The target was the bacterial stress responsive A/B barrel domain.

Target sequence: MFVHNVFFWLKDKENEEAKAALLAGIKSLEAIESIKSVYIGPPASTRRPVIDATYDFAEILIFDDEAGHDVYQVHPLHKKFVEECAHLWEKVVIYDVEA

Starting minibinder sequence: SAEDLIDTLKNAFDTQNENMRELLERARAGSKRAAALYRKYRRRAEKTADEVENPAIARALRALIRGDREEFERVIRGLSEEELKKLMVYVFQV

Predicted complex (target, then binder):
Amino acid sequence: MFVHNVFFWLKDKENEEAKAALLAGIKSLEAIESIKSVYIGPPASTRRPVIDATYDFAEILIFDDEAGHDVYQVHPLHKKFVEECAHLWEKVVIYDVEA
Amino acid sequence: SAEDLIDTLKNAFDTQNENMRELLERARAGSKRAAALYRKYRRRAEKTADEVENPAIARALRALIRGDREEFERVIRGLSEEELKKLMVYVFQV
């Protein structure tokens, strides 16, 4: 199992149109057939010194294997998402997990 | 806008070079895993730059790999908005 965890920080957290556009862009990835499960959302309400809750959205994509992730990375919908939305984020952090 | 895309790419340059520097520091401190990750990243990044058909995009990717900020910024300021968007795809494997 390959788990692709992506965390986005918006350039302007007060811009509700940009926030909605990024969220809609992330949700559009759900149509990519190699993705087995999708979880998208803002930080949960938990707060402790070790919790980084400074991101605006997380996307968590579950694939059967790394090959499914490779299909996702070259997929036209993924390319479209990056082309249209990358200007909205200030920072991205990724944690890929082999399970 | 083109300026928003350029700003995003400049941030990505800083992040990737800091990550690569951290890997090198860990490798020099004796981490075999950090050394292997550094070599794997460099090899994959160089392969990507070699496969890109657009010479200006390939030049930007090579400047990124070298950590050459001045060249990277010069090249991306000469790219069209469409070329900047395509460069984003190679840079941000999100």

All structures and effects on binding described here were computed, not measured.

## Mutant 1: position 88

Binder methionine 88, which lay in helix 5 against target Ala86, was changed to tyrosine. The calculation strongly disfavored this mutant relative to its parent, the starting design. No reliable binding pose emerged, perhaps because a rigid aromatic ring could not fit where flexible methionine had.

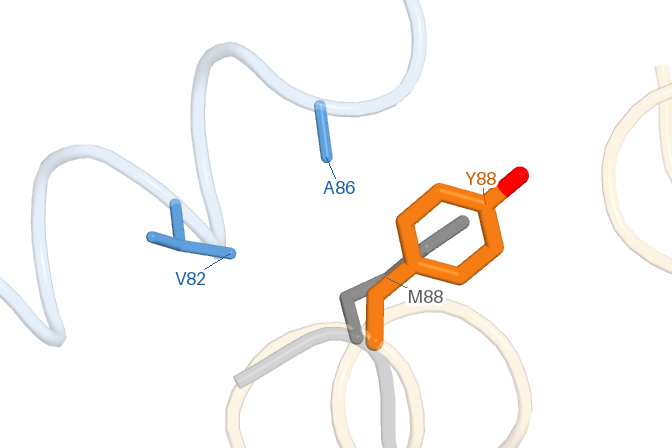
Methionine 88 to tyrosine, with the old side chain in gray, the new one in orange, and target Val82 and Ala86 in blue. Each close-up shows one of several predicted models, with close polar atoms joined by dashes; the text goes by what most predictions agree on, which may be fewer bonds.

## Mutant 2: positions 85 and 94

Lysine 85 in helix 5 was changed to asparagine, and the terminal valine 94 to serine. Lys85 had rested on target Glu83. Val94 had made backbone hydrogen bonds to target His4 and Tyr72 and nestled among Val6, Phe8, Phe81, Trp89 and Val92. The pair was disfavored. Asn85 only grazed target Glu83, and Ser94 only grazed Gln73. Losing either the positive charge or the nonpolar side chain could have been responsible.

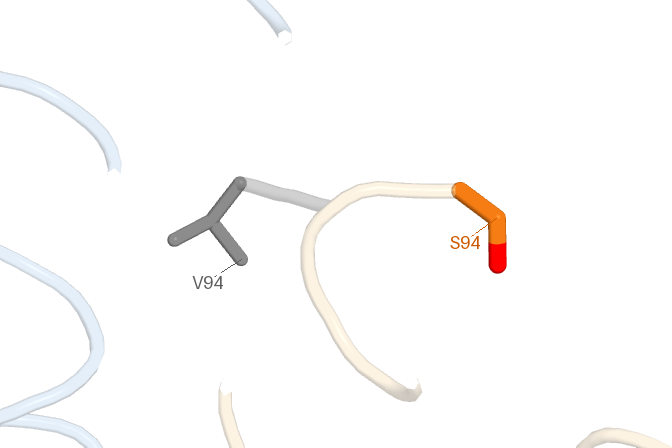
Valine 94 to serine, with the old binder laid onto the new pose and no target residue close enough to draw.

## Mutant 3: positions 11 and 89

This mutant combined asparagine 11 to glutamate in helix 1 with valine 89 to aspartate in helix 5. Asn11 had hydrogen-bonded to the backbone of target Glu90, while Val89 had contacted Lys79, Val82 and Glu83. It was heavily disfavored and could not be placed with confidence. Either new carboxylate may have been repelled by a neighboring target glutamate.

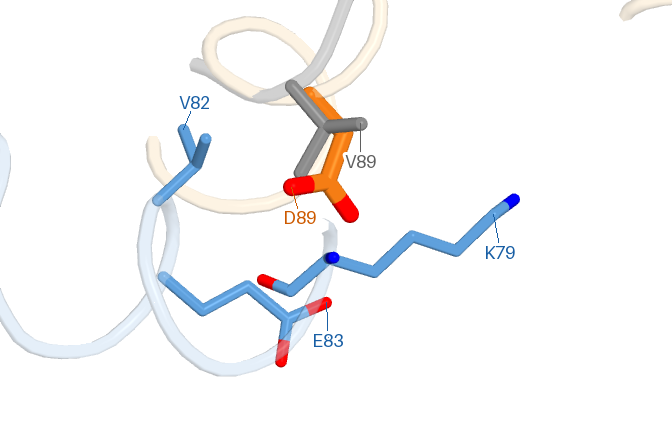
Valine 89 to aspartate, with target Lys79, Val82 and Glu83.

## Mutant 4: positions 8 and 92

Threonine 8 in helix 1 was changed to tryptophan, and phenylalanine 92 in helix 5 to threonine. Thr8 had hydrogen-bonded to target Lys11 and the Ala86 backbone, and Phe92 had leaned on target Trp89. The calculation strongly disfavored the combination and gave no dependable pose. Crowding at position 8 and lost nonpolar surface at 92 were both plausible causes.

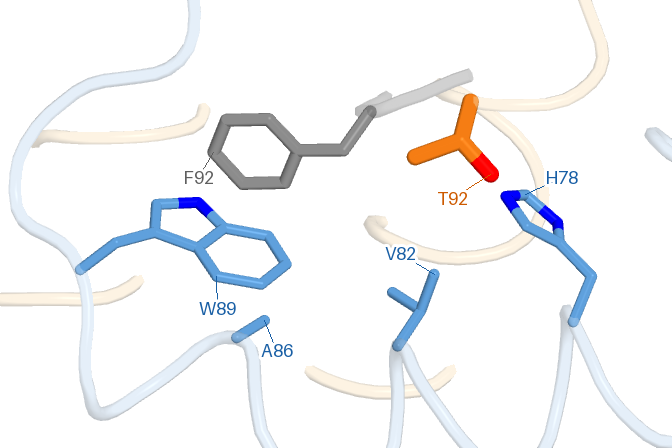
Phenylalanine 92 to threonine, with target His78, Val82, Ala86 and Trp89.

## Mutant 5: positions 42 and 94

Arginine 42 and valine 94 were both changed to isoleucine. Arg42, in helix 2, had no lasting target contact, whereas Val94 occupied the nonpolar cluster around target Phe8 and Trp89. This mutant was strongly favored by the calculation and became the parent.

Neither isoleucine touched the target consistently, but the pose shifted. Binder Thr8 gained packing and a backbone hydrogen bond with target Trp89, Asn11 settled against target Glu90, and Lys85 left target Glu83. The benefit may have come from closer seating of helix 1, though neither change could be credited alone.

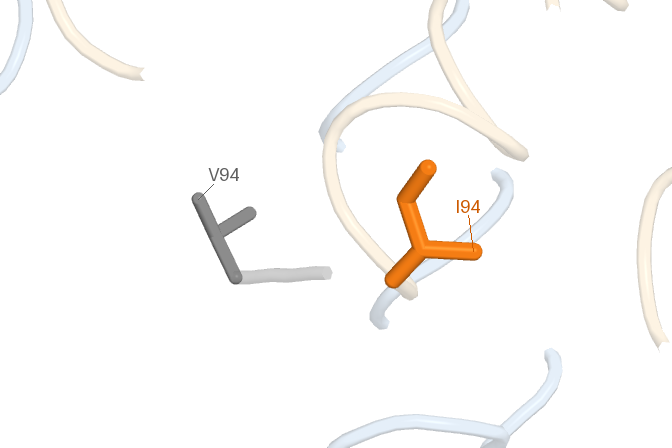
Valine 94 to isoleucine, with the old binder laid onto the new pose and no target residue near enough to show.

## Mutant 6: positions 8 and 93

Threonine 8 was changed to serine, and glutamine 93 in helix 5 to glutamate. Thr8 had hydrogen-bonded to target Lys11 and the backbones of Ala86 and Trp89, also packing against the latter two. Gln93 had brushed target Gln73 and Val74. Compared with the new parent, the mutant was strongly disfavored. Ser8 kept only the backbone bonds, while Glu93 formed a salt bridge with target Lys79. That bridge and added packing elsewhere may not have offset the loss of threonine's methyl group, although Glu93 could itself have been costly.

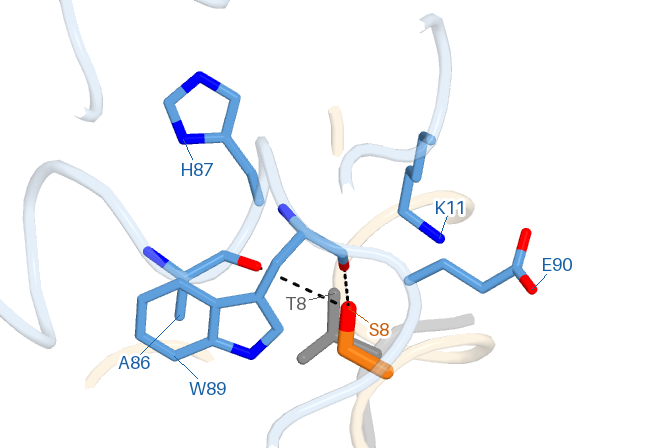
Threonine 8 to serine, with target Lys11, Ala86, His87, Trp89 and Glu90.

## Mutant 7: positions 8 and 93

Threonine 8 to isoleucine was paired with glutamine 93 to tryptophan, again altering the close contact with target Lys11, Ala86 and Trp89 and the light one with Gln73 and Val74. The calculation disfavored this by a wide margin, leaving the pose uncertain. Isoleucine lacks threonine's hydrogen-bonding hydroxyl, a possible cause alongside the bulk of Trp93.

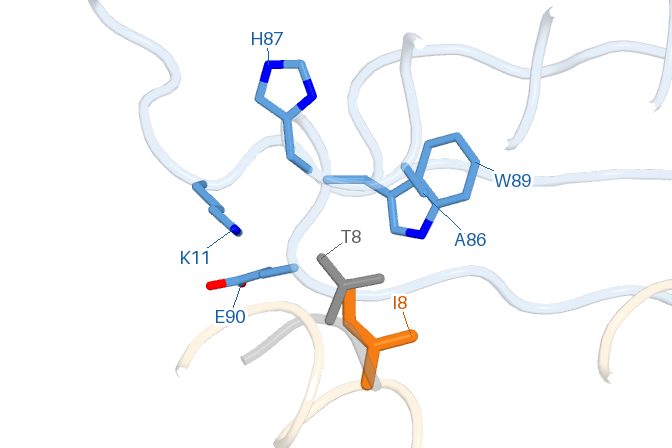
Threonine 8 to isoleucine, with target Lys11, Ala86, His87, Trp89 and Glu90.

## Mutant 8: positions 8 and 40

Threonine 8, held against target Lys11, Ala86 and Trp89, was changed to tyrosine. Lysine 40 in helix 2, salt-bridged to target Glu66, was changed to threonine. The result was strongly disfavored, with no convincing pose. An oversized ring, a lost charge pair or both could explain it.

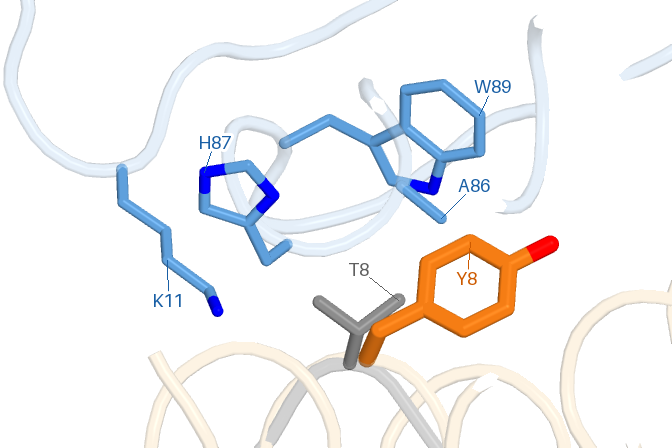
Threonine 8 to tyrosine, laid onto the parent's pose, with target Lys11, Ala86, His87 and Trp89.

## Mutant 9: positions 4 and 11

In helix 1, aspartate 4 was changed to leucine and asparagine 11 to tyrosine. Asp4 had made a backbone hydrogen bond and a salt bridge with target Lys11 and touched His87. Asn11 had engaged target Glu90. These changes were heavily disfavored, and no reliable complex was predicted. This side of the interface may suit compact polar groups better than bulky, largely nonpolar ones.

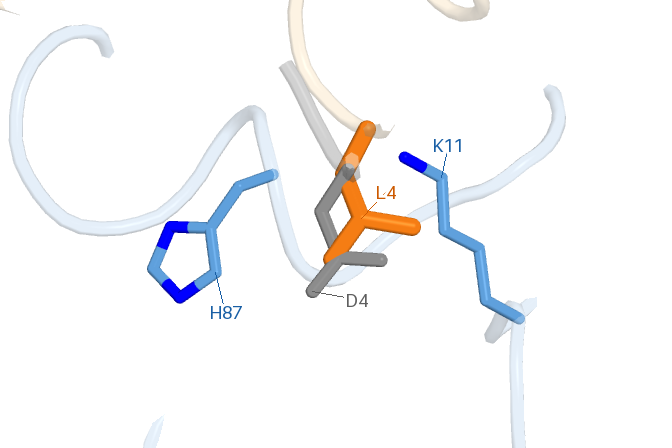
Aspartate 4 to leucine, with target Lys11 and His87.

## Mutant 10: position 92

Phenylalanine 92 was changed to leucine. Its ring had lain against target Val82 and Trp89, and its backbone had hydrogen-bonded to Gln73. The calculation favored the change, and this mutant became the parent. Leu92 preserved those contacts, while binder Leu5 reached target Ala86 and binder Lys85 returned to Glu83. A smaller but still hydrophobic side chain probably let both helices settle closer.

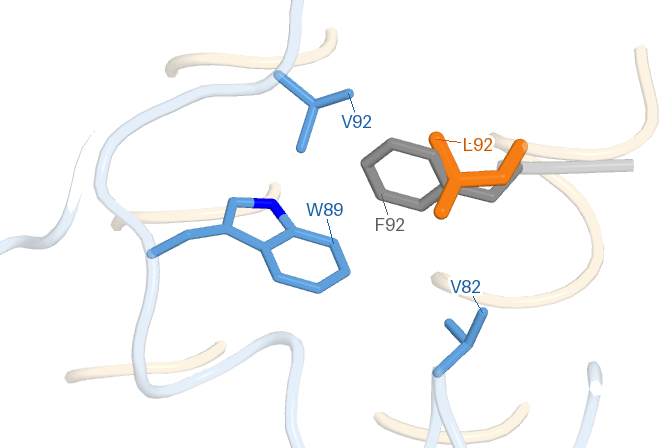
Phenylalanine 92 to leucine, with target Val82, Trp89 and Val92.

## Mutant 11: positions 7 and 8

Aspartate 7 to glutamine accompanied threonine 8 to tryptophan in helix 1. Asp7 had only skimmed target Lys11, whereas Thr8 had bonded to Lys11, Ala86 and Trp89. The mutant was strongly disfavored and lacked a trustworthy pose. As in mutant 4, tryptophan may have been too large, but its effect was not isolated.

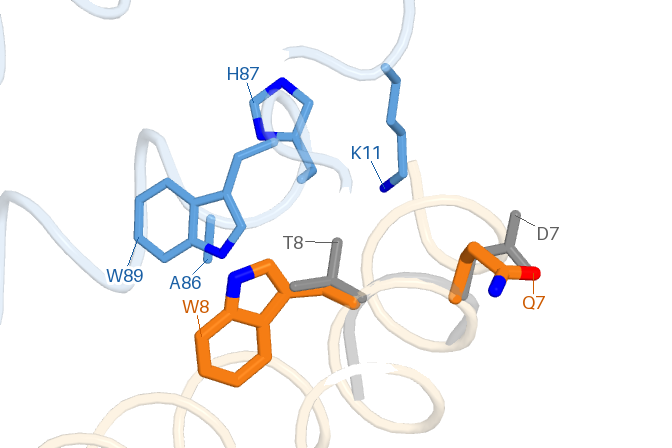
Threonine 8 to tryptophan and aspartate 7 to glutamine, laid onto the parent's pose, with target Lys11, Ala86, His87 and Trp89.

## Mutant 12: positions 1 and 86

The terminal serine 1 and lysine 86 in helix 5 were both changed to tyrosine. They had lightly touched target His87 and Glu83, respectively. The calculation strongly disfavored the pair. Tyr1 lay against target His87 and hydrogen-bonded to the Glu83 backbone, while Tyr86 found no stable partner. Binder Leu5 lost target Ala86 and Leu92 lost its bond to Gln73, but binder Asp4 and Gln93 gained polar contacts. This mixed exchange did not clearly explain so large a penalty.

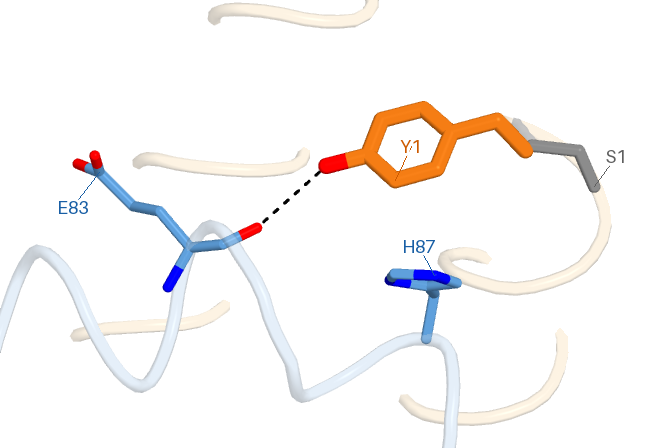
Serine 1 to tyrosine, with target Glu83 and His87.

## Mutant 13: position 85

Lysine 85, which rested on target Glu83, was changed to methionine. This change alone was strongly disfavored, and the binder had no well-defined placement. Because methionine has similar reach but no charge, attraction to Glu83 probably mattered.

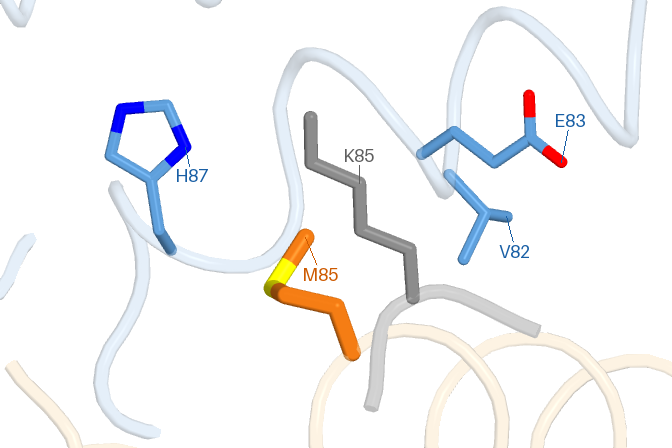
Lysine 85 to methionine, with target Val82, Glu83 and His87.

## Mutant 14: position 85

The same lysine 85 beside target Glu83 was changed to glycine. The calculation heavily disfavored it and found no secure pose. Glycine removed both charge and packing surface, and may also have loosened helix 5.

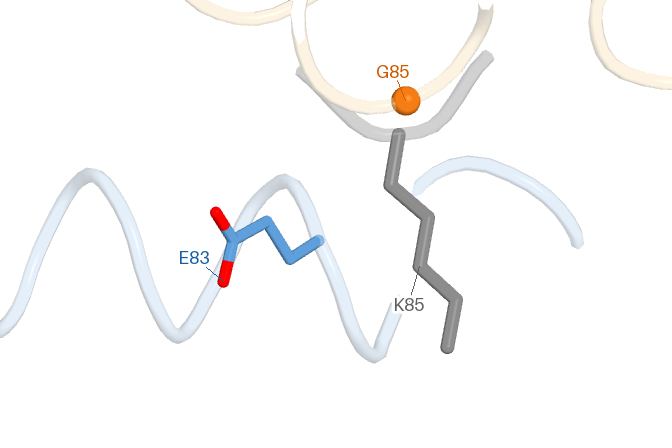
Lysine 85 to glycine, with target Glu83.

## Mutant 15: position 4

Aspartate 4, which touched target His87 and made a backbone hydrogen bond to Lys11, was changed to threonine. The mutant was disfavored. Thr4 kept the bond but lost His87, and binder Leu5 slipped from target Ala86. A neutral, branched residue may have seated helix 1 less well beside the target's lysine and histidine.

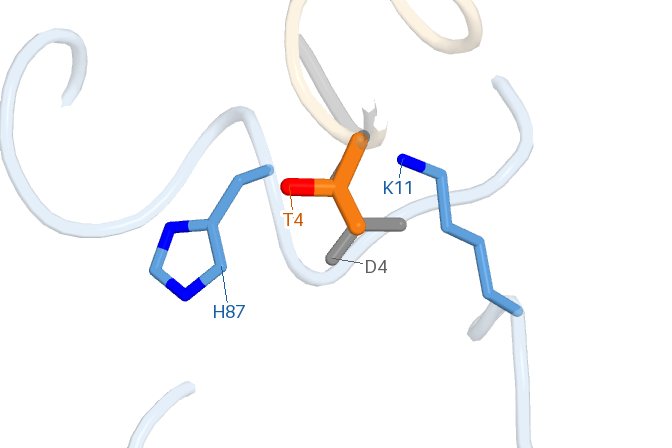
Aspartate 4 to threonine, with target Lys11 and His87.

## Mutant 16: positions 5 and 8

Leucine 5 was changed to glutamine and threonine 8 to phenylalanine. From helix 1, Leu5 had covered target Ala86 and His87, and Thr8 had engaged Lys11, Ala86 and Trp89. Together the changes were strongly disfavored, yielding no credible pose. Likely causes were a polar amide at a packing site and a large ring at a hydrogen-bonding site.

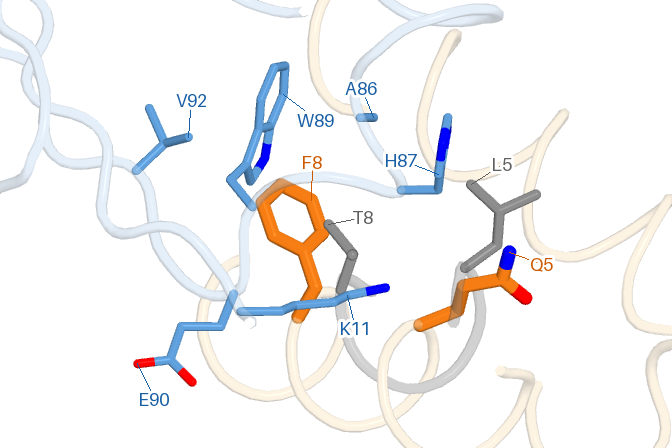
Threonine 8 to phenylalanine and leucine 5 to glutamine, with target residues including Lys11, Ala86, His87 and Trp89.

## Mutant 17: positions 4 and 93

Aspartate 4 to glutamate was combined with glutamine 93 to histidine. Asp4 had contacted target Lys11 and His87, and Gln93 had grazed Gln73, Val74 and Lys79. The calculation was essentially indifferent, so the parent was kept. Glu4 reproduced aspartate's contacts and His93 stayed peripheral, suggesting that either acid could serve at position 4.

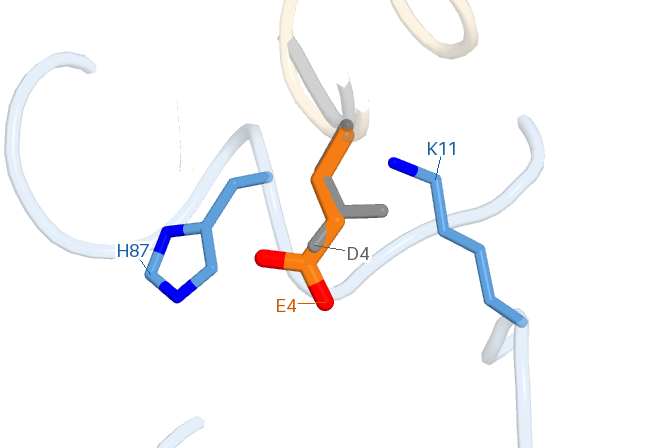
Aspartate 4 to glutamate, with target Lys11 and His87.

## Mutant 18: position 40

Lysine 40, the salt-bridge partner of target Glu66, was changed to arginine. The change was neither favored nor disfavored and was not carried forward. Arg40 retained the bridge, so the two basic side chains appeared interchangeable.

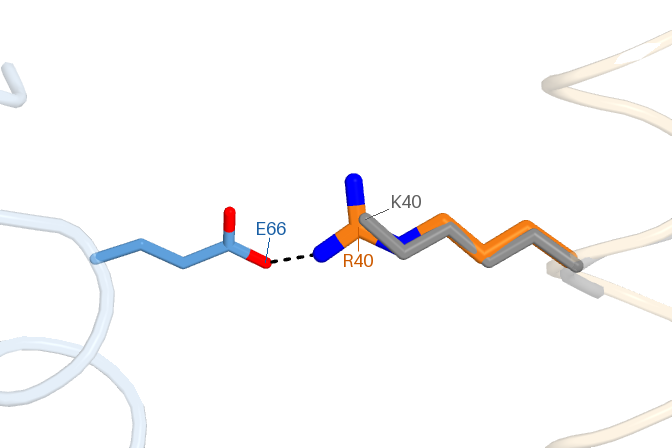
Lysine 40 to arginine, with target Glu66.

## Mutant 19: position 89

Valine 89, set among target Lys79, Val82 and Glu83, was changed to glutamine. The calculation strongly disfavored this mutant. Gln89 still touched Lys79 and Val82 and added a hydrogen bond to the Lys79 backbone, but lost Glu83. Binder Leu5 and Met88 also parted from target Ala86 and Val82, respectively. As with aspartate, a polar residue seemed a poor substitute for compact, nonpolar valine.

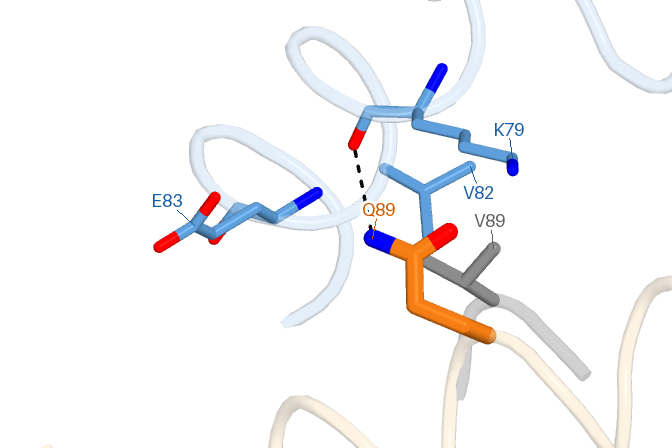
Valine 89 to glutamine, with target Lys79, Val82 and Glu83.

## Final design and target preferences

The best design was mutant 10, which the calculation strongly favored over the start. It carried arginine 42 to isoleucine, phenylalanine 92 to leucine and valine 94 to isoleucine.

Final sequence: SAEDLIDTLKNAFDTQNENMRELLERARAGSKRAAALYRKYIRRAEKTADEVENPAIARALRALIRGDREEFERVIRGLSEEELKKLMVYVLQI

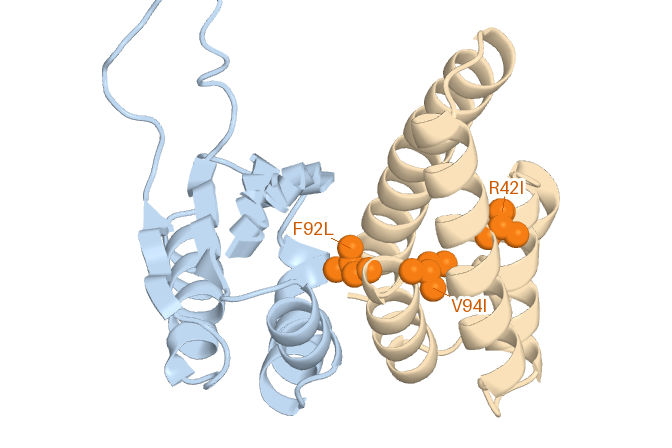
The final complex, with the target in pale blue, the binder in pale orange, and side chains that differ from the start as orange spheres.

The predictions favored an interface carried by binder helices 1 and 5. In helix 1, this meant an acid at position 4 beside target Lys11 and His87, leucine at 5 over Ala86 and His87, threonine at 8 bonding to the Ala86 and Trp89 backbones, and asparagine at 11 against Glu90. Every mutant that replaced Thr8 was strongly disfavored, although positions 5, 8 and 11 were never changed alone.

In helix 5, the predictions favored lysine at 85 beside target Glu83, followed by flexible methionine at 88, compact valine at 89 and leucine at 92 around target Val82. From helix 2, either lysine or arginine at 40 paired with target Glu66. The isoleucines at 42 and 94 were favored as a pair, without lasting contacts of their own. The calculations argued against bulky rings at 8 or 88, polar residues at 89, and removing the charge at 4 or 85.